Biochemist: The target is the small ribosomal subunit protein bS6 from a Chloroflexota bacterium: MRDYELVFIAKPSLSDEEVEALTQRVSQLIANNGGEVAEVKPWGRKRLAYAIGDAREGHYVEVRFKMSPAATAELERGLKLTEDIIRYLFTKVGE

Our starting antibody Fv is: VH: EVQLLESGGGLVQPGGSLRLSCAASGFTFSNYAMSWVRQAPGKGLEWVSAIFGYGGTTYYADSVKGRFTISRDNSKNTLYLQMNSLRAEDTAVYYCAKNYFETFGFDFWGQGTLVTVSS VL: DIQMTQSPSSLSASVGDRVTITCRASQSIDYNLNWYQQKPGKAPKLLIYAASTLQSGVPSRFSGSGSGTDFTLTISSLQPEDFATYYCQQGYDNHPTFGQGTKVEIK

Co-folded model of the target and the binder:
Amino acid sequence: MRDYELVFIAKPSLSDEEVEALTQRVSQLIANNGGEVAEVKPWGRKRLAYAIGDAREGHYVEVRFKMSPAATAELERGLKLTEDIIRYLFTKVGE
Amino acid sequence: EVQLLESGGGLVQPGGSLRLSCAASGFTFSNYAMSWVRQAPGKGLEWVSAIFGYGGTTYYADSVKGRFTISRDNSKNTLYLQMNSLRAEDTAVYYCAKNYFETFGFDFWGQGTLVTVSS
Amino acid sequence: DIQMTQSPSSLSASVGDRVTITCRASQSIDYNLNWYQQKPGKAPKLLIYAASTLQSGVPSRFSGSGSGTDFTLTISSLQPEDFATYYCQQGYDNHPTFGQGTKVEIK
């Protein structure tokens, strides 16, 4: 089990309630892959560093979790299939 | 552990140029935006420039736009700042700072390198 | 640019005091507010990000609150090592800006 940090960016068109629901779906996706969410922190609306399609802004959400490195490929597959996520980044904590 | 080590500061005359470097280690460099933040003697913090990992998109404070160029070499884990047309008001300690992913939370800082612009 | 106004510019307090520093943004930044501590001759250190999340290794006597335009850093029981200058900083847009700083002096 390793520690991971994830930031995902949700479509700007989502309401705060919809972002919260999306965050629950991401947490469940992590859990379904044997992971354990340690912390979820919404950053709110933030201007994008660069445009993603037509979006110039998005909802940034931070998730810290533990998971087996072997399960990360399946997690990424699930994140890519999640329509309302326009970008995500994650890495192992430390090394 | 995350380490950031700046170099290239020094004394330069107005109108001159300097190139700053920041050697990074302890994290996957290309996943993170990087910034330069400066502090004039006895003054507050001023963000100078940022560069993003994957797209190479850059941003500059208005005070340096057109004179400074930020760049990075992800294969060498190194951040650069080319400073041209230097002015006395550019005198400051220049910090290399790691952004948290593509946000502007500066979670790790180098020790700083002093640039003095004086006749 | 989004202007960040800190208050007060300086304060003196005794060990054990509760210290509060405020920061106001010129427009809403949601939770995109960070707090830094800088001791003389040292680089700044991130204390709090996303308005209220404590950075790893930061003592629990530090806390942050607020959203939108008004933010607060609180030190619940001031310690001798907390003598420093504190900065708020918005990270909402791609031109981050810092407050002017608050110098905390121990009586």

Where does it sit?

Structural biologist: Across the target's β-sheet and the loop from Leu48 to Tyr50. H: and L: mark the antibody's heavy and light chains, each numbered sequentially; unprefixed residues are the target's. All structures and binding effects here are computed, not measured.

Biochemist: Taking the start as the reference, what about arginine in place of H:Tyr100?

Structural biologist: The tyrosine hydrogen-bonds to Glu5 and Glu62 and touches Val7. The prediction is essentially unchanged, so tyrosine stays. Arginine forms salt bridges with both glutamates, but repulsion from nearby Arg64 may offset them.

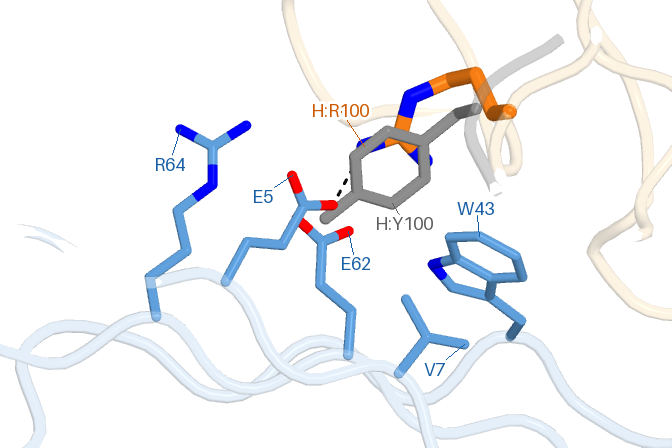
Arginine in place of H:Tyr100 near Glu5, Glu62 and Arg64, with the old side chain gray, the new orange and target residues blue. The close-ups each come from a single predicted structure, whose polar contacts are dashed; the text counts only contacts that most of the models share.

Biochemist: Serine in place of L:Asp30?

Structural biologist: Aspartate lies against Gly44 and hydrogen-bonds to Arg45's backbone. The candidate comes out level and is not kept. Serine only grazes this strand, suggesting those contacts matter little in this design.

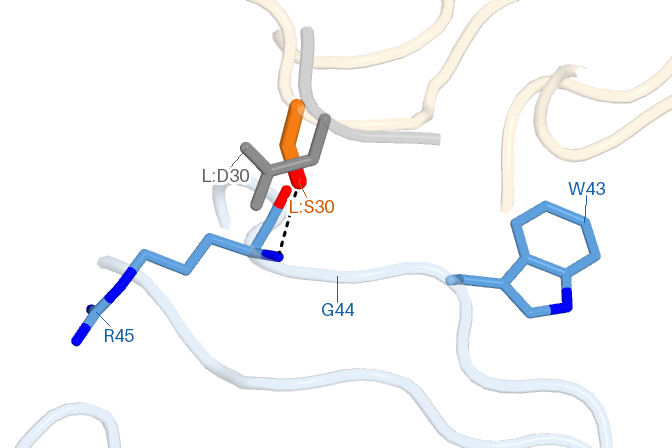
Serine in place of L:Asp30, beside Trp43, Gly44 and Arg45.

Biochemist: Alanine in place of L:Asn32?

Structural biologist: Asparagine hydrogen-bonds to the backbone of Trp43 and Arg45. The modelled interface deteriorates sharply, and no reliable binding pose emerges. A methyl group cannot make those bonds, which probably anchor the light chain.

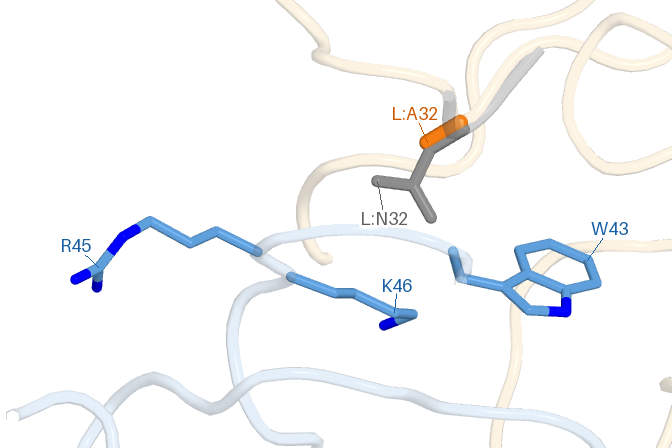
Alanine in place of L:Asn32, overlaid on the earlier pose with Trp43, Arg45 and Lys46.

Biochemist: Arginine in place of L:Tyr31?

Structural biologist: The tyrosine rests on Trp43. This candidate comes out ahead in the prediction and becomes the reference. Arginine hydrogen-bonds to Pro42's backbone, which may outweigh the ring contact, though H:Tyr59 loses its packing against Ala49.

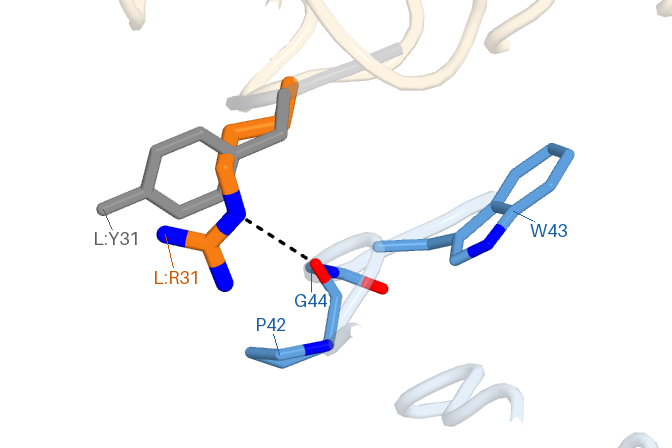
Arginine in place of L:Tyr31, with Pro42, Trp43 and Gly44.

Biochemist: Now arginine in place of H:Tyr100, together with serine in place of L:Thr53?

Structural biologist: Here the tyrosine touches Glu5, Val7, Trp43 and Glu62, and the threonine touches Lys41. The modelled interface improves, and both swaps join the reference. Arginine bridges the glutamates and contacts Trp43, still near Arg64, while serine keeps Lys41. Elsewhere, H:Tyr32 gains Leu89, H:Phe101 gains Ile9 and H:Tyr59 regains Ala49. Neither swap is isolated on this background, so neither gets sole credit.

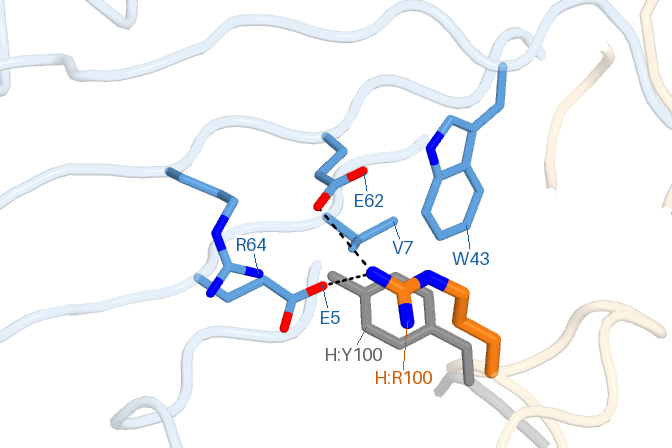
Arginine in place of H:Tyr100, among Glu5, Trp43, Glu62 and Arg64.

Biochemist: And serine in place of L:Asp30 on this reference?

Structural biologist: Aspartate now touches Gly44 and Arg45, bonding to the latter's backbone. The candidate comes out behind in the prediction. Serine keeps the bond but loses Gly44. Perhaps negative charge matters more now that L:Arg31 adjoins this basic stretch of the target.

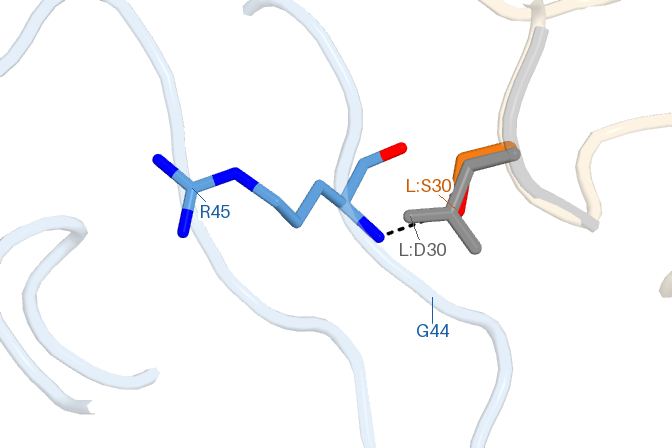
Serine in place of L:Asp30, with Gly44 and Arg45.

Biochemist: Alanine in place of H:Thr28, plus threonine in place of L:Ser53?

Structural biologist: H:Thr28 has no persistent target contact, and L:Ser53 touches Lys41. The modelled interface deteriorates, so both are dropped. The new residues behave like the old, but L:Arg31 loses Trp43. Serine may be preferable at L:53, although the paired swap leaves that uncertain.

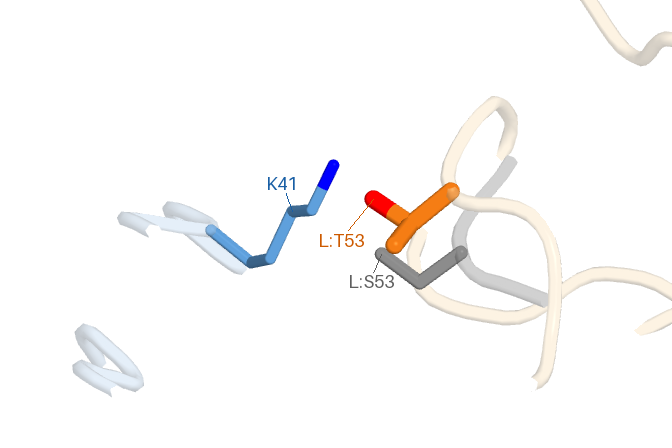
Threonine in place of L:Ser53, beside Lys41.

Biochemist: Tryptophan in place of L:Asp30?

Structural biologist: That replaces the same contacts with Gly44 and Arg45, and it comes out behind in the prediction. Tryptophan leans on Arg45 without the backbone bond, so bulk seems a poor substitute for a small acidic group.

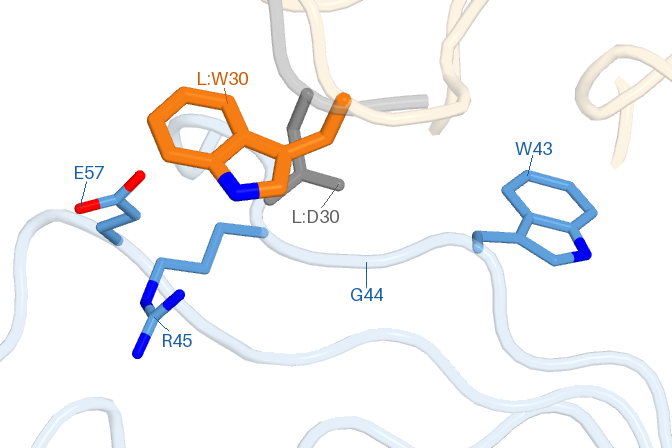
Tryptophan in place of L:Asp30, near Trp43, Gly44, Arg45 and Glu57.

Biochemist: Glycine in place of L:Leu54, with serine in place of L:Asp93?

Structural biologist: Leucine only brushes Lys41, and aspartate brushes Lys46 and Arg47. The modelled interface deteriorates badly. Glycine still grazes Lys41 and serine Arg47, so contacts hardly explain it. A looser loop or the lost negative charge could be responsible.

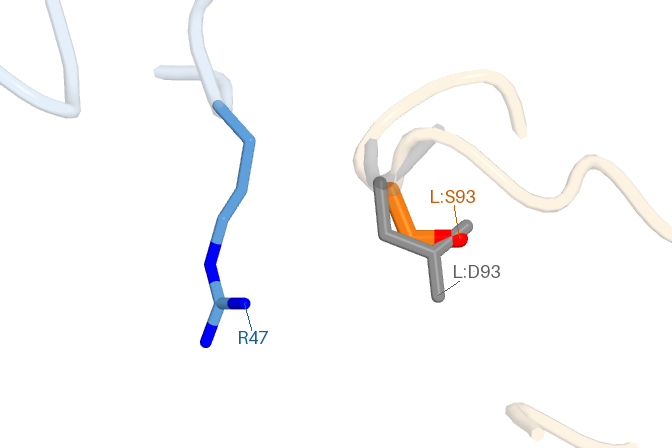
Serine in place of L:Asp93, beside Arg47.

Biochemist: Tyrosine in place of H:Phe101?

Structural biologist: The phenylalanine nestles among Val7, Ile9, Tyr60, Tyr88 and Leu89. The candidate comes out far behind in the prediction. Tyrosine keeps Val7 and Leu89 and picks up Trp43, but loses the others. Its hydroxyl probably fits poorly in this hydrophobic patch.

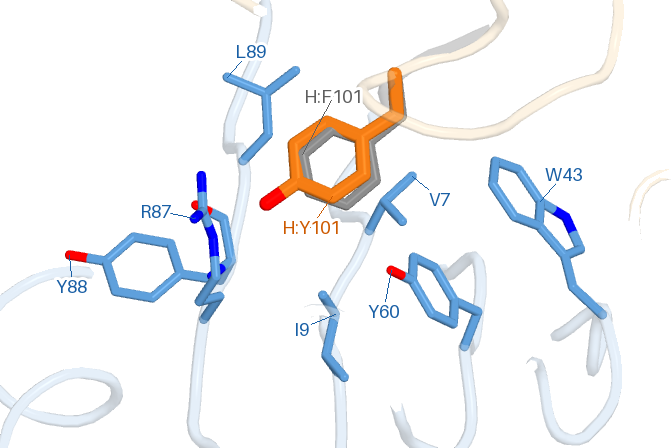
Tyrosine in place of H:Phe101, with Val7, Ile9, Trp43, Tyr60, Tyr88 and Leu89.

Biochemist: Tyrosine in place of H:Thr103?

Structural biologist: Threonine contacts Trp43, Lys46 and Tyr60. The modelled interface holds steady, and threonine stays. Tyrosine reaches the same partners, so there appears to be room. L:Arg31 gains Gly44, but H:Phe101 loses Tyr60 and L:Asn32 loses Lys46.

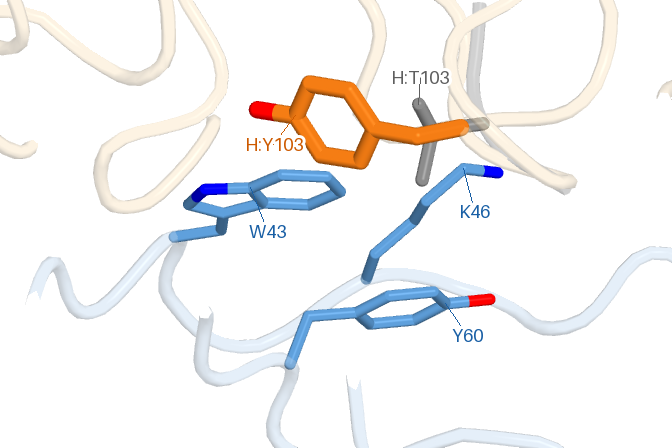
Tyrosine in place of H:Thr103, with Trp43, Lys46 and Tyr60.

Biochemist: Leucine in place of L:Gly91?

Structural biologist: Glycine scarcely reaches Lys46. This one comes out behind in the prediction. Leucine gets no better hold, H:Glu102 gains a backbone hydrogen bond with Tyr60, and L:Arg31 loses Trp43. The added bulk may shift neighbouring loops.

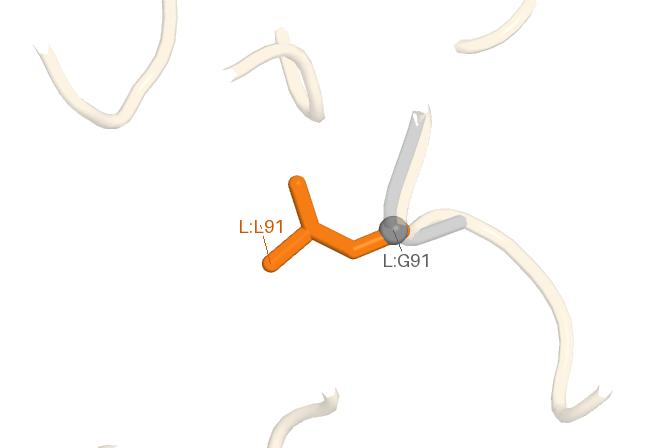
Leucine in place of L:Gly91, with no target residue close enough to draw.

Biochemist: Phenylalanine in place of H:Tyr59?

Structural biologist: The tyrosine lies on Ala49 and hydrogen-bonds to its backbone. The modelled interface deteriorates. Phenylalanine keeps the packing but lacks the hydroxyl, the likely cause. L:Asn32 gains a bond to Lys46, while L:Arg31 and L:Ser53 lose their contacts with Trp43 and Lys41.

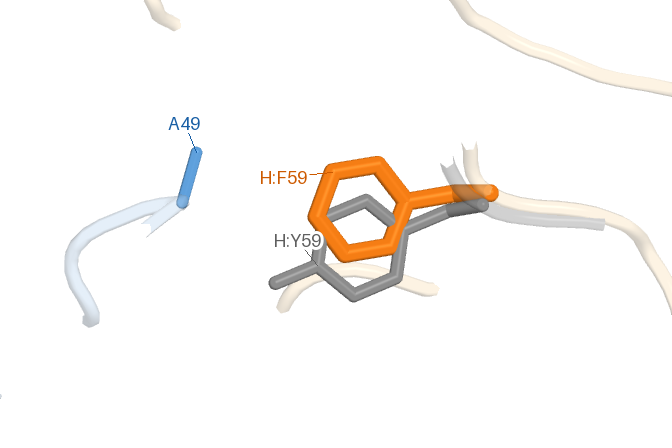
Phenylalanine in place of H:Tyr59, beside Ala49.

Biochemist: Proline in place of L:Arg31?

Structural biologist: Arginine currently rests against Trp43. The candidate comes out far behind in the prediction, with no dependable pose. Proline lacks the reach of arginine or tyrosine and may distort the loop carrying L:Asp30 and L:Asn32.

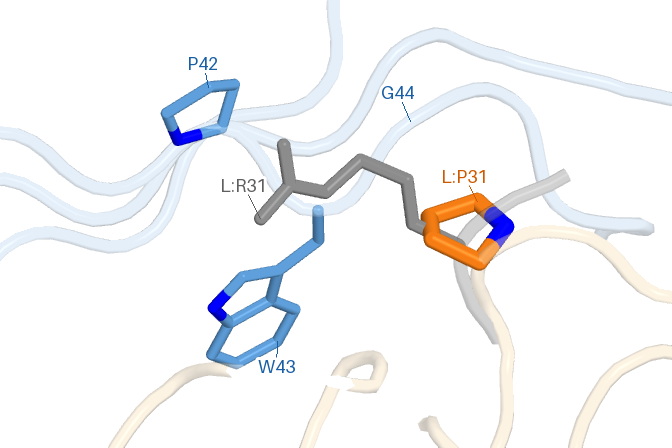
Proline in place of L:Arg31, with Pro42, Trp43 and Gly44.

Biochemist: Isoleucine in place of H:Gly105?

Structural biologist: Glycine makes no lasting target contact. The modelled interface improves, making this the reference. Isoleucine packs against Trp43, plausibly burying more of its ring, although L:Asn32 loses Lys46.

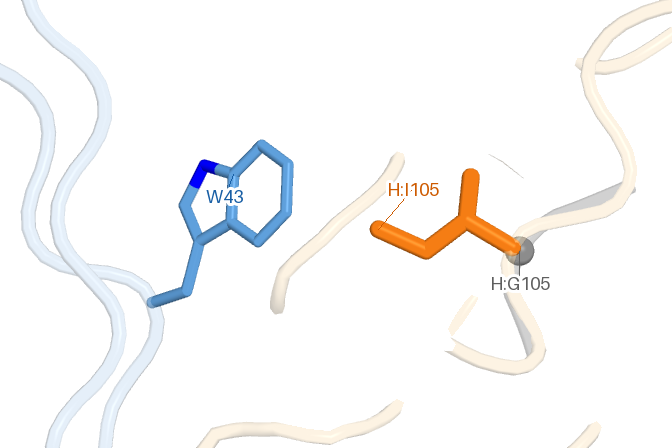
Isoleucine in place of H:Gly105, beside Trp43.

Biochemist: Serine in place of H:Gly26?

Structural biologist: Glycine just skims Glu95. The prediction hardly moves, and glycine stays. Serine finds no steady partner, as might be expected at the site's fringe.

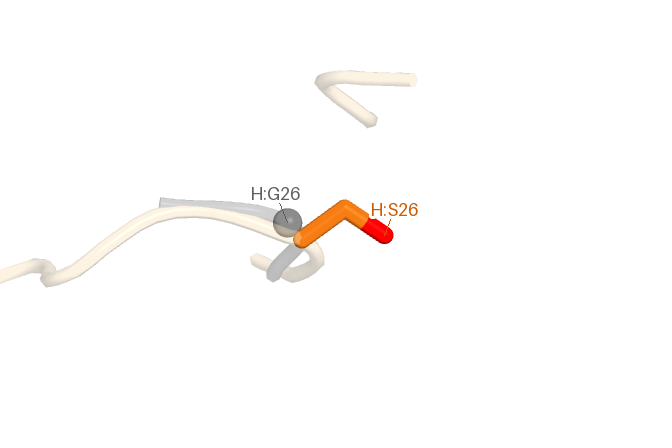
Serine in place of H:Gly26, with no target residue close enough to draw.

Biochemist: Isoleucine in place of H:Thr103, with serine in place of L:Asp30?

Structural biologist: Threonine touches Trp43, Lys46 and Tyr60; aspartate touches Gly44 and bonds to Arg45's backbone. The modelled interface deteriorates steeply. Isoleucine keeps threonine's partners, but serine loses the bond and L:Tyr92 loses its packing on Arg47. The serine is suspect from its earlier showing, though isoleucine may contribute.

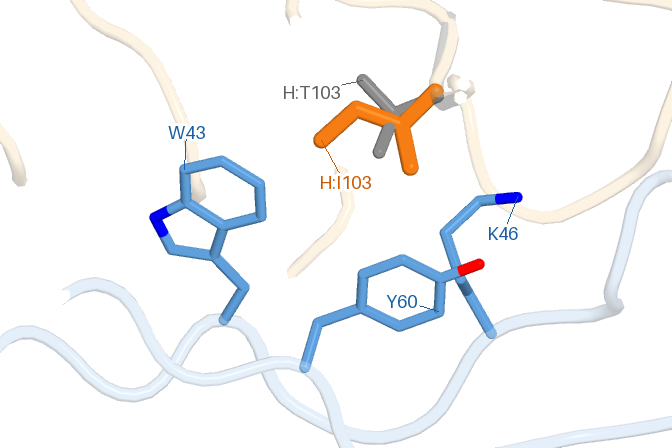
Isoleucine in place of H:Thr103, with Trp43, Lys46 and Tyr60.

Biochemist: Serine in place of L:Leu54?

Structural biologist: Leucine is marginally in contact with Lys41. The candidate comes out level and is not adopted. Serine is equally peripheral, and L:Arg31 loses its packing on Pro42. Leucine's bulk looks dispensable, which hints that the earlier paired loss came from glycine's flexibility or from removing L:Asp93.

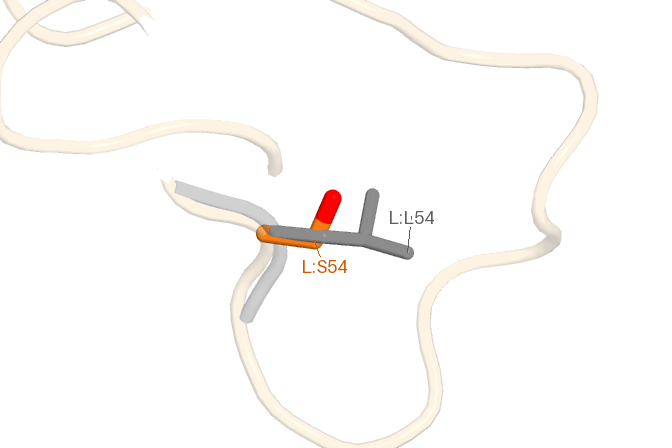
Serine in place of L:Leu54, with no target residue close enough to draw.

Biochemist: Which design is best overall?

Structural biologist: The one carrying H:Arg100, H:Ile105, L:Arg31 and L:Ser53. It comes out far ahead of the start in the prediction, with a confidently modelled interface: VH: EVQLLESGGGLVQPGGSLRLSCAASGFTFSNYAMSWVRQAPGKGLEWVSAIFGYGGTTYYADSVKGRFTISRDNSKNTLYLQMNSLRAEDTAVYYCAKNRFETFIFDFWGQGTLVTVSS VL: DIQMTQSPSSLSASVGDRVTITCRASQSIDRNLNWYQQKPGKAPKLLIYAASSLQSGVPSRFSGSGSGTDFTLTISSLQPEDFATYYCQQGYDNHPTFGQGTKVEIK

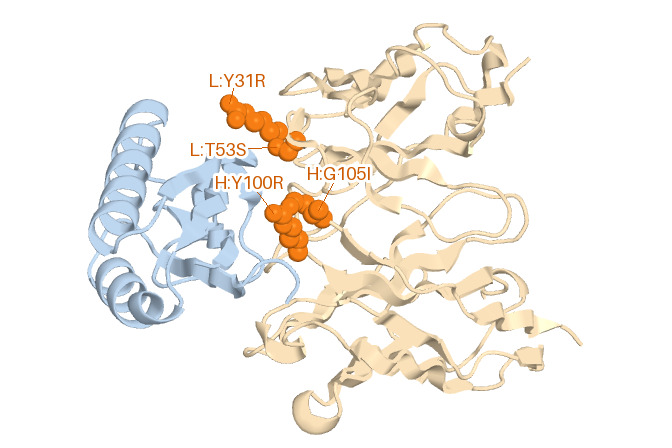
The final complex, target pale blue and binder pale orange, with side chains that differ from the start as orange spheres.

Biochemist: So what does this target want from a binder?

Structural biologist: The predictions favor hydrophobic packing at two places: phenylalanine at H:101 against Val7, Ile9 and Leu89, and isoleucine at H:105 against Trp43. They also favor side chains that hydrogen-bond to exposed target backbone: L:Arg31 to Pro42, L:Asp30 and L:Asn32 to Arg45, and H:Tyr59 to Ala49.

H:Arg100 pairs with Glu5 and Glu62, though its benefit appears only alongside L:Ser53. H:Glu102's salt bridge to Arg87 and L:Tyr92's hold on Arg45 through Arg47 complete the core, but neither position is varied.

H:103 tolerates tyrosine, and H:26 and L:54 tolerate serine. The predictions argue against a hydroxyl on H:Phe101, proline at L:31, bulk at L:30 or L:91, and removing the polar groups that grip the target's backbone.